User: The target is molybdopterin converting factor subunit 1, from Archaea: MKVKVKYFASHREATGLDEEVISIDDEKSVSELFDILSEKHPELAKFKKHTLFSINRQYANLDTKLKDNDELAMFPPVSGG

The starting minibinder has 91 residues: EEEFFEAKVFLGAANKKLNTEGYRANIIVAADYDDEGNFKGYQVLIWPENEEDPEVFFLSLKRFKELKDEVREAVRELIEQLPGYEEFFNQ

Predicted starting complex, target first:
């Protein structure tokens, strides 16, 4: 299956990408896909517990399962000035 | 801000699809806590269907009052589903 991954703010800086398409062999949770992405982009790993996820522009948590052609986006915390 | 242990942890979120008078957007509100369990506030994500990228911001009470009426009502509805409501409105 293929998933489009969108990076914003600190995640974009950590990967050097606005987005990418990733191929995975089987159904994965957001948590599992994040781990795969962290192997590819090591500087992502530190953000895992501090990331807001969406799938197709709707909130998703770490246990949410991805489907073929889903759009996963990730957002770091913003400053509360 | 310099140390990840000071970073916020999202302990809950809610979303709503807004469809009013030709305006369509996905709105996500997440309750932010620190690693010690203290409520820090809400992060809001407004993603109009016709935009590539969302607007993302930390919600202050001032900014909440400045939101467009339909957006503000949607955000209030979402906050009411999340922890931290009393702390947010009592600041």
């Amino acid at each position: 299956m293929k998933v489009k991954v969108k990076y914003f703010a600190s995640h974009r800086e950590a990967t050097g990408l606005d987005e990418e398409v990733i191929s995975i062999d089987d159904e994965k949770s957001v948590s599992e896909l994040f781990d795969i992405l962290s192997e590819k982009h090591p500087e992502l790993a530190k953000f895992k517990k501090h990331t807001l996820f969406s799938i197709n522009r709707q909130y998703a948590n770490l246990d949410t399962k991805l489907k073929d052609n889903d759009e996963l986006a990730m957002f770091p915390p913003v400053s509360g000035g | 801000e310099e140390e990840f242990f000071e970073a916020k942890v999202f302990l809950g979120a809610a979303n709503k699809k807004l469809n009013t008078e030709g305006y369509r957007a996905n709105i996500i509100v997440a309750a932010d806590y620190d690693d010690e369990g203290n409520f820090k506030g809400y992060q809001v994500l407004i993603w109009p269907e016709n935009e590539e990228d969302p607007e993302v911001f930390f919600l202050s009470l001032k900014r909440f009052k400045e939101l467009k009426d339909e957006v503000r009502e949607a955000v209030r509805e979402l906050i009411e589903q999340l922890p931290g409501y009393e702390e947010f409105f009592n600041q």

Where do they meet?

Advisor: The binder lays its strands across a target surface that includes Phe8, His50 to Leu52, Arg57 to Tyr59, and the tail from Phe75 to Gly80. All structures and outcomes here are model predictions, untested by experiment. Each design is compared with the parent sequence, meaning the best one so far.

User: What does Phe5Ser do?

Advisor: Binder Phe5 sits in a loop, with no steady hold on the target. The design scores level with the parent sequence, which is kept. Serine makes no steady contact either, and a salt bridge from binder Asp53 to target Lys6 disappears without apparent cost.

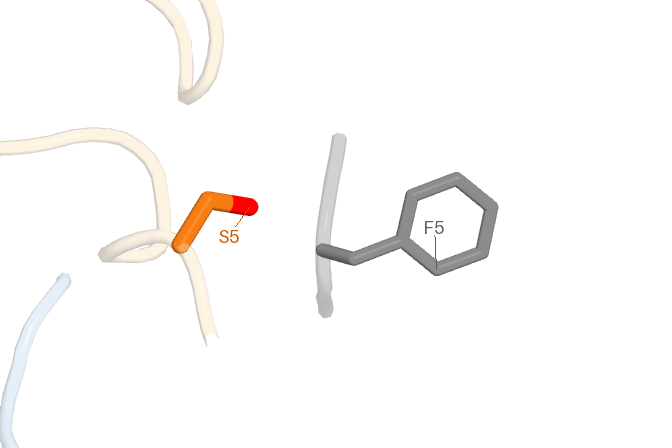
Phe5Ser has no target residue near enough to draw; close-ups show old side chains in gray, new ones in orange and target residues in blue. Each close-up shows one of several predicted models, with close polar atoms joined by dashes; the text counts only contacts that most of the models share.

User: And Phe4Tyr, next door?

Advisor: Binder Phe4 also lacks a stable target contact. The calculation has no preference, so the mutation is left behind. Tyrosine does reach target Ser10, Phe47 and Pro76, but those contacts bring no gain.

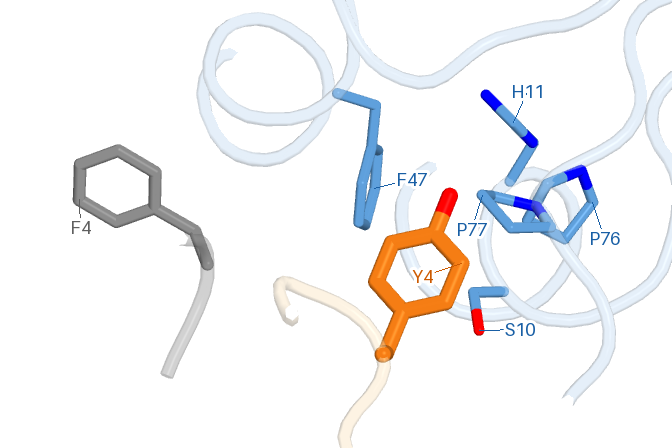
Phe4Tyr is shown with target Ser10, Phe47 and Pro76.

User: What about Asn15Gln/Phe58Tyr?

Advisor: Binder Asn15 lies against target Gln58 and Tyr59, hydrogen bonding to the latter's backbone, while binder Phe58 covers target Ser79 and Gly80. The pair is disfavored by the calculation. Both replacements keep those contacts, and tyrosine adds target Val78, but binder Phe10 loses target Leu52 and Pro77. That loosened packing may be the cost, though either mutation could cause it.

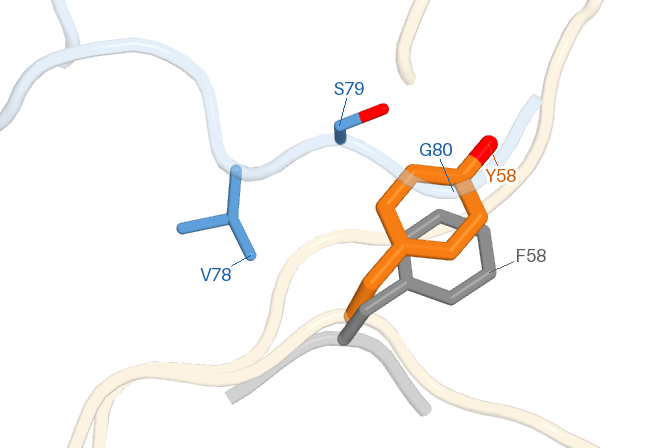
Phe58Tyr is shown with target Val78, Ser79 and Gly80.

User: How does Asn26Arg/Glu49Phe fare?

Advisor: Binder Asn26, on the second strand, rests against target Arg57, which the binder's loop residue Glu49 only grazes. This design scores far below the parent sequence. The new arginine meets target Arg57 and Gln58, while phenylalanine stays peripheral. Adding a positive charge and removing a negative one near Arg57 plausibly creates repulsion.

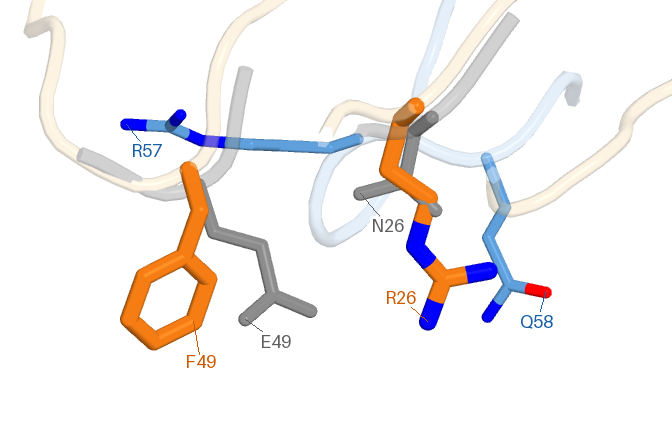
Asn26Arg/Glu49Phe is shown with target Arg57 and Gln58.

User: What happens with Asp32Ile?

Advisor: Binder Asp32, also on the second strand, has no consistent target partner. The mutation is predicted to stabilize the complex and joins the parent sequence. Isoleucine just brushes target Pro77 and Val78. With so little contact, the gain may come from removing a charge beside a nonpolar patch, or from isoleucine's preference for strands.

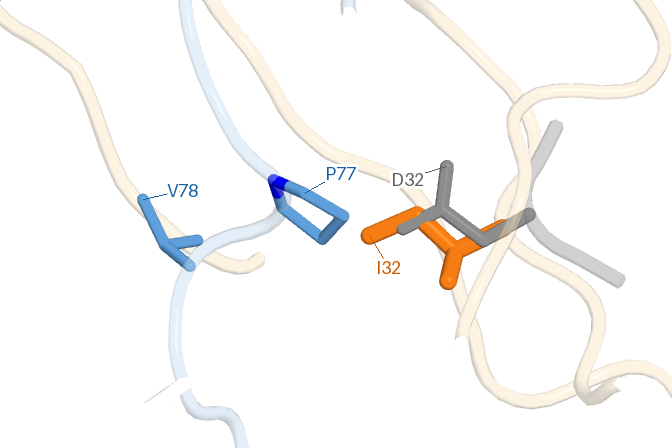
Asp32Ile is shown with target Pro77 and Val78.

User: And Phe10Ala/Pro54Ser?

Advisor: Binder Phe10, on the first strand, nestles among target His50, Thr51, Leu52, Pro76 and Pro77. Binder Pro54, in a loop, lies against target Phe8 and Phe75. The calculation strongly disfavors this design and cannot place the binder reliably, so its contacts are unknown. Stripping nonpolar surface from both patches probably explains it, though their shares cannot be separated.

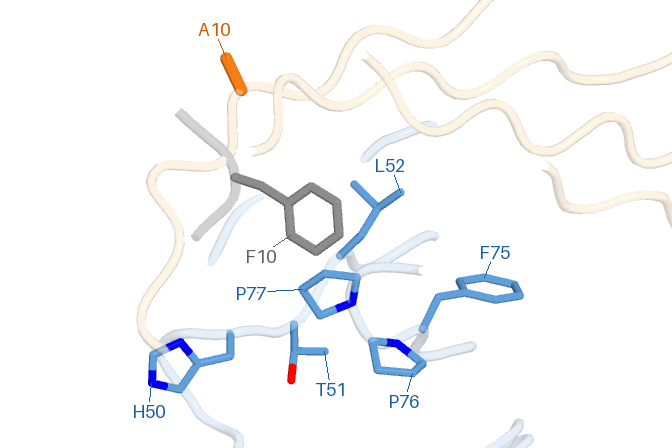
Phe10Ala, laid onto the parent sequence's pose, is shown with target His50 to Leu52 and Phe75 to Pro77.

User: What does Val9Lys/Ala13Ser do?

Advisor: On the binder's first strand, Val9 skims target Lys49 and His50, and Ala13 touches target Tyr59. The design scores below the parent sequence. Its contacts are unchanged and offer no explanation. Lysine near Lys49, or a polar hydroxyl against the Tyr59 ring, might be unwelcome.

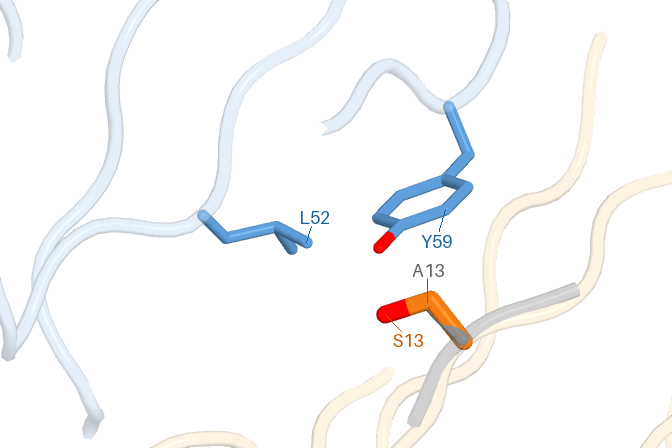
Ala13Ser is shown with target Leu52 and Tyr59.

User: What about Val9Ile?

Advisor: Binder Val9 has only those glancing contacts, and the calculation rates the change as neutral, leaving valine in place. Isoleucine skims the same target residues, so its extra carbon apparently finds little to fill.

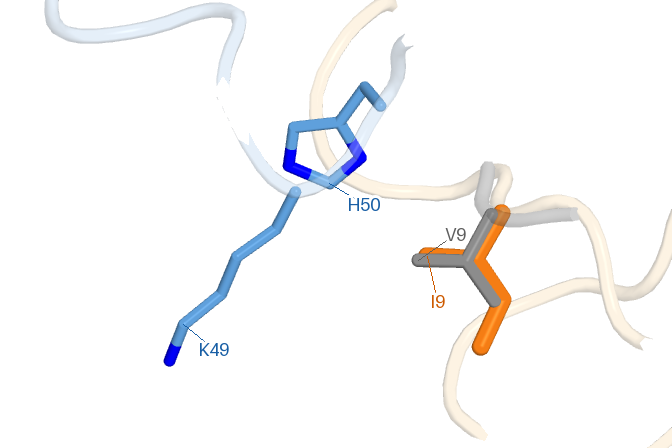
Val9Ile is shown with target Lys49 and His50.

User: How about Lys8Gln/Glu51Phe?

Advisor: Binder Lys8 touches target Pro77 and hydrogen bonds through its backbone to target His50. Binder Glu51 uses its backbone to bond to target Arg57. The design ties with the parent sequence and is not adopted. All these contacts survive, probably because backbone bonds depend little on the side chain.

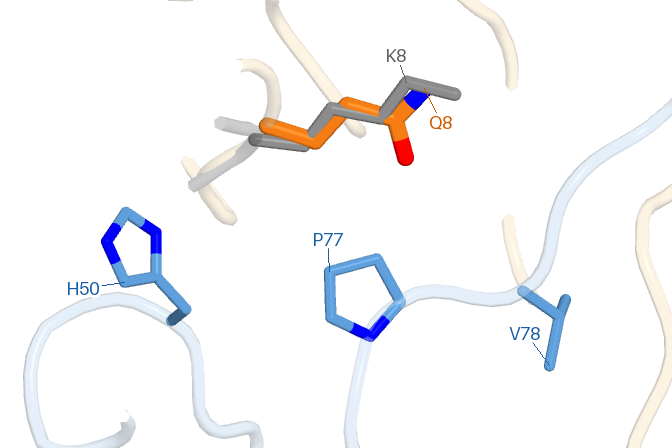
Lys8Gln is shown with target His50, Pro77 and Val78.

User: And Trp47Val/Glu49Trp?

Advisor: Binder Trp47, on the third strand, spans target Arg57, Ala73 and Phe75, while binder Glu49 sits at the fringe of Arg57. The pair is predicted to destabilize the complex greatly. Valine reaches only Arg57, the new tryptophan remains marginal, and binder Glu52 loses its backbone bond to target Lys6. Valine seems too small to cover this surface, although losing Glu49's charge may contribute.

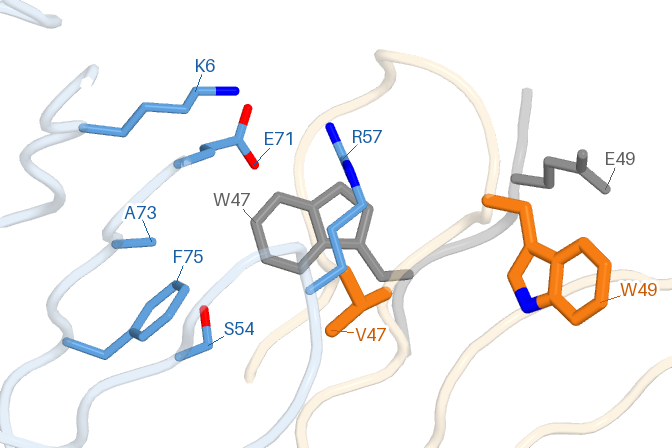
Trp47Val/Glu49Trp is shown with target Lys6, Arg57, Ala73 and Phe75.

User: What comes of Phe10Met/Phe58Lys?

Advisor: Binder Phe10 sits between the target's His50 loop and its prolines, and binder Phe58, on the fourth strand, covers target Ser79 and Gly80. The result scores well below the parent sequence. Methionine retains only target Leu52, and lysine touches target Val78 instead. Flexible chains seem poor substitutes for broad rings, though neither mutation is isolated.

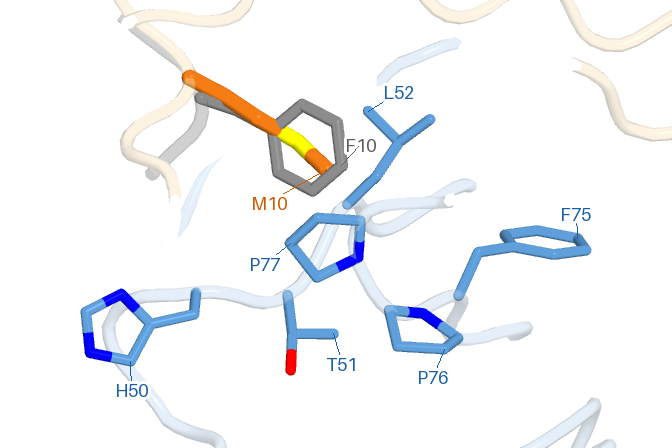
Phe10Met is shown with target His50 to Leu52 and Phe75 to Pro77.

User: What about Trp47Asp?

Advisor: Binder Trp47 again starts against target Arg57, Ala73 and Phe75. This mutation is heavily disfavored by the calculation. Aspartate forms a salt bridge with Arg57 but abandons Ala73 and Phe75. The binder shifts, and its Glu51 to Asp53 loop loses bonds to target Arg57 and Lys6. As with valine, the likely lesson is that the large ring matters, and a charge pair cannot replace it.

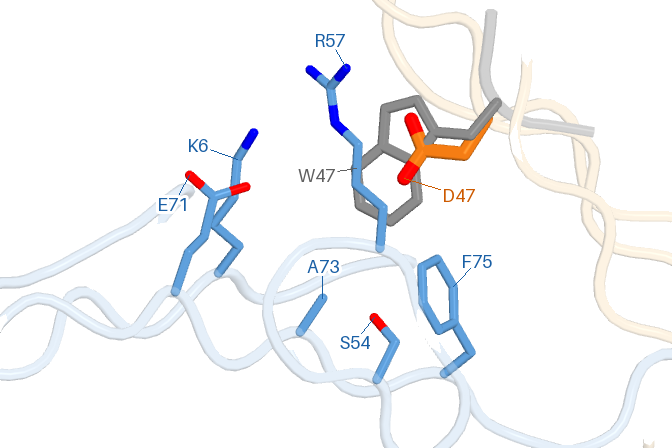
Trp47Asp is shown with target Lys6, Arg57, Ala73 and Phe75.

User: How does Phe4Tyr/Asn15Ser do?

Advisor: In the current parent sequence, Phe4 grazes target Pro77, and Asn15 contacts target Gln58 and Tyr59. The design scores above it and becomes the new parent sequence. Tyrosine settles against target Pro76 and Pro77, while serine preserves asparagine's contacts, including the hydrogen bond. Binder Glu6 gains a backbone bond to target His50 and binder Phe58 reaches target Val78, though binder Ile28 loses target Tyr59.

A snugger fit along the target's tail may be responsible. Phe4Tyr alone was neutral before Asp32Ile, and Asn15Ser has no design of its own, so neither can take sole credit.

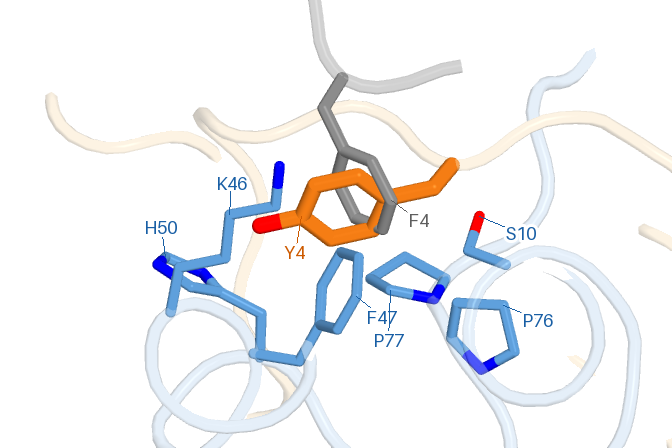
Phe4Tyr is shown with target His50, Pro76 and Pro77.

User: And Asn19Glu?

Advisor: Binder Asn19, on the first strand, makes no lasting target contact. The calculation is indifferent, so asparagine stays. Glutamate finds no partner either, suggesting the position lies outside the interface.

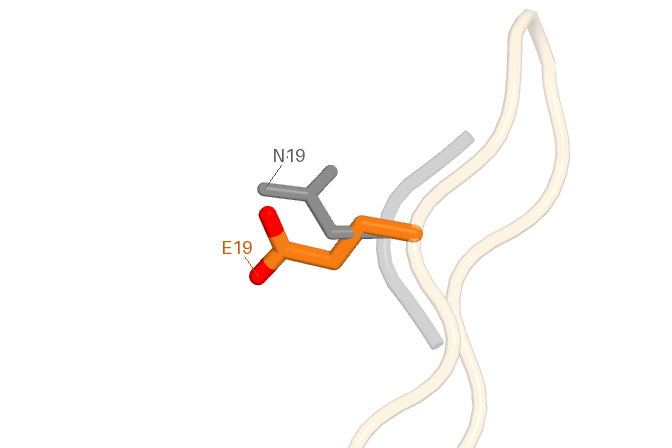
Asn19Glu is shown with no target residue close enough to draw.

User: What does Pro54Lys/Phe58Leu do?

Advisor: Binder Pro54 touches target Phe8 and Phe75, and binder Phe58 now stretches from target Val78 to Gly80. Together the mutations are predicted to destabilize the complex severely. Lysine keeps only Phe8, and leucine only Val78. Binder Glu51 gains salt bridges to target Lys6 and Arg57, but backbone bonds from binder Glu6, Glu51 and Glu52 vanish. The new charge pairs apparently cannot repay the lost packing and hydrogen bonds.

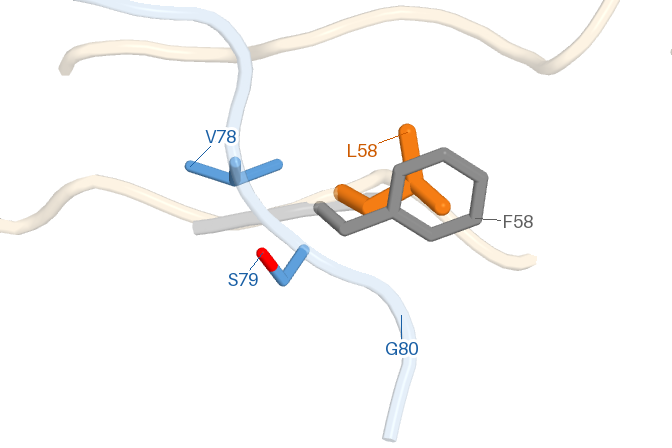
Phe58Leu is shown with target Val78, Ser79 and Gly80.

User: What about Ala7Asp?

Advisor: Binder Ala7 is a loop residue without a steady target contact. The design scores about the same as the parent sequence, which stands. Aspartate merely brushes target His50, probably too lightly to matter.

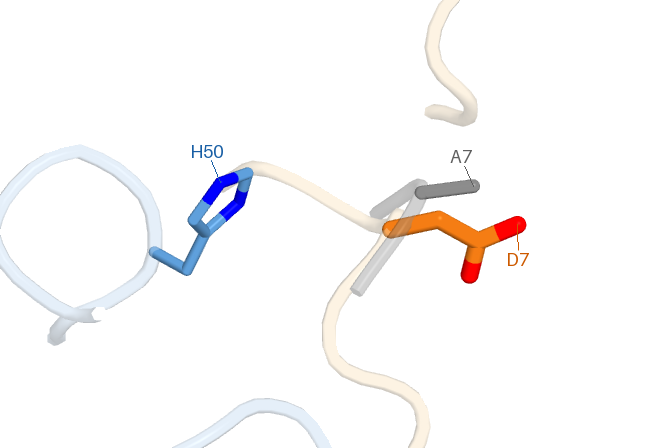
Ala7Asp is shown with target His50.

User: And Tyr85Ala?

Advisor: Binder Tyr85, in the third helix, does not engage the target. The calculation sees no real difference, and tyrosine is retained. Alanine makes no steady contact either, and binder Glu6 loses its bond to target His50, so that bond appears dispensable.

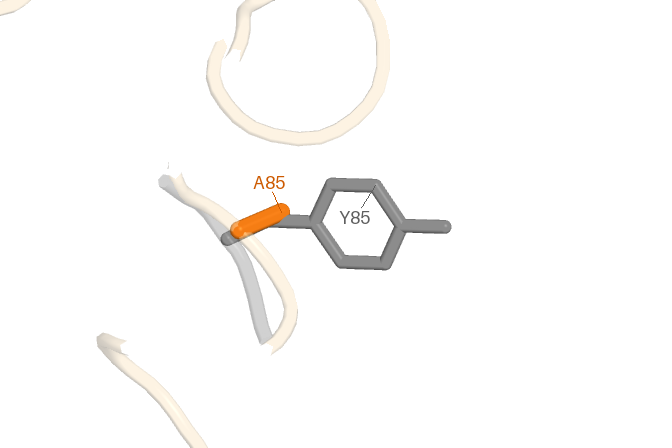
Tyr85Ala is shown with no target residue within drawing range.

User: Which design is best overall, and what does this target want?

Advisor: The best carries Phe4Tyr/Asn15Ser/Asp32Ile and scores far above the start, with a confidently predicted interface: EEEYFEAKVFLGAASKKLNTEGYRANIIVAAIYDDEGNFKGYQVLIWPENEEDPEVFFLSLKRFKELKDEVREAVRELIEQLPGYEEFFNQ

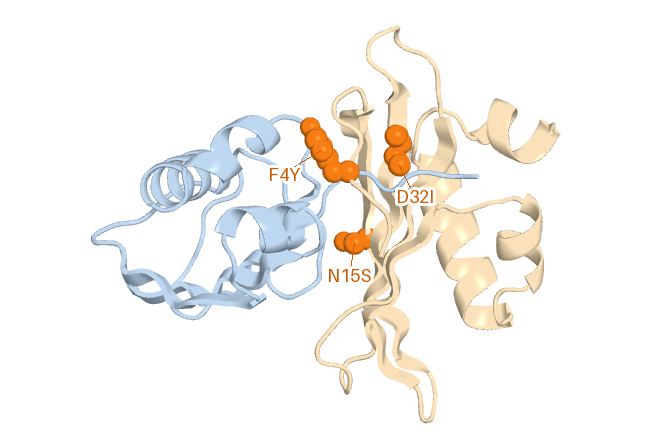
The final complex shows the target in pale blue and the binder in pale orange, with side chains that differ from the start as orange spheres.

The predictions favor broad nonpolar contact. The clearest case is binder Trp47 across target Arg57, Ala73 and Phe75. Paired mutations also support keeping binder Phe10 between target Leu52 and Pro77, binder Pro54 against target Phe8 and Phe75, and binder Phe58 along the target's tail.

Around that core, they favor isoleucine over aspartate at binder position 32, and tyrosine at 4 together with serine at 15, which hydrogen bonds to target Tyr59. Binder positions 8 and 51 bond through their backbones and tolerate the side chains tried. The calculation disfavors shrinking the core rings or trading their packing for salt bridges and, less certainly, placing positive charge near target Arg57 or Lys49.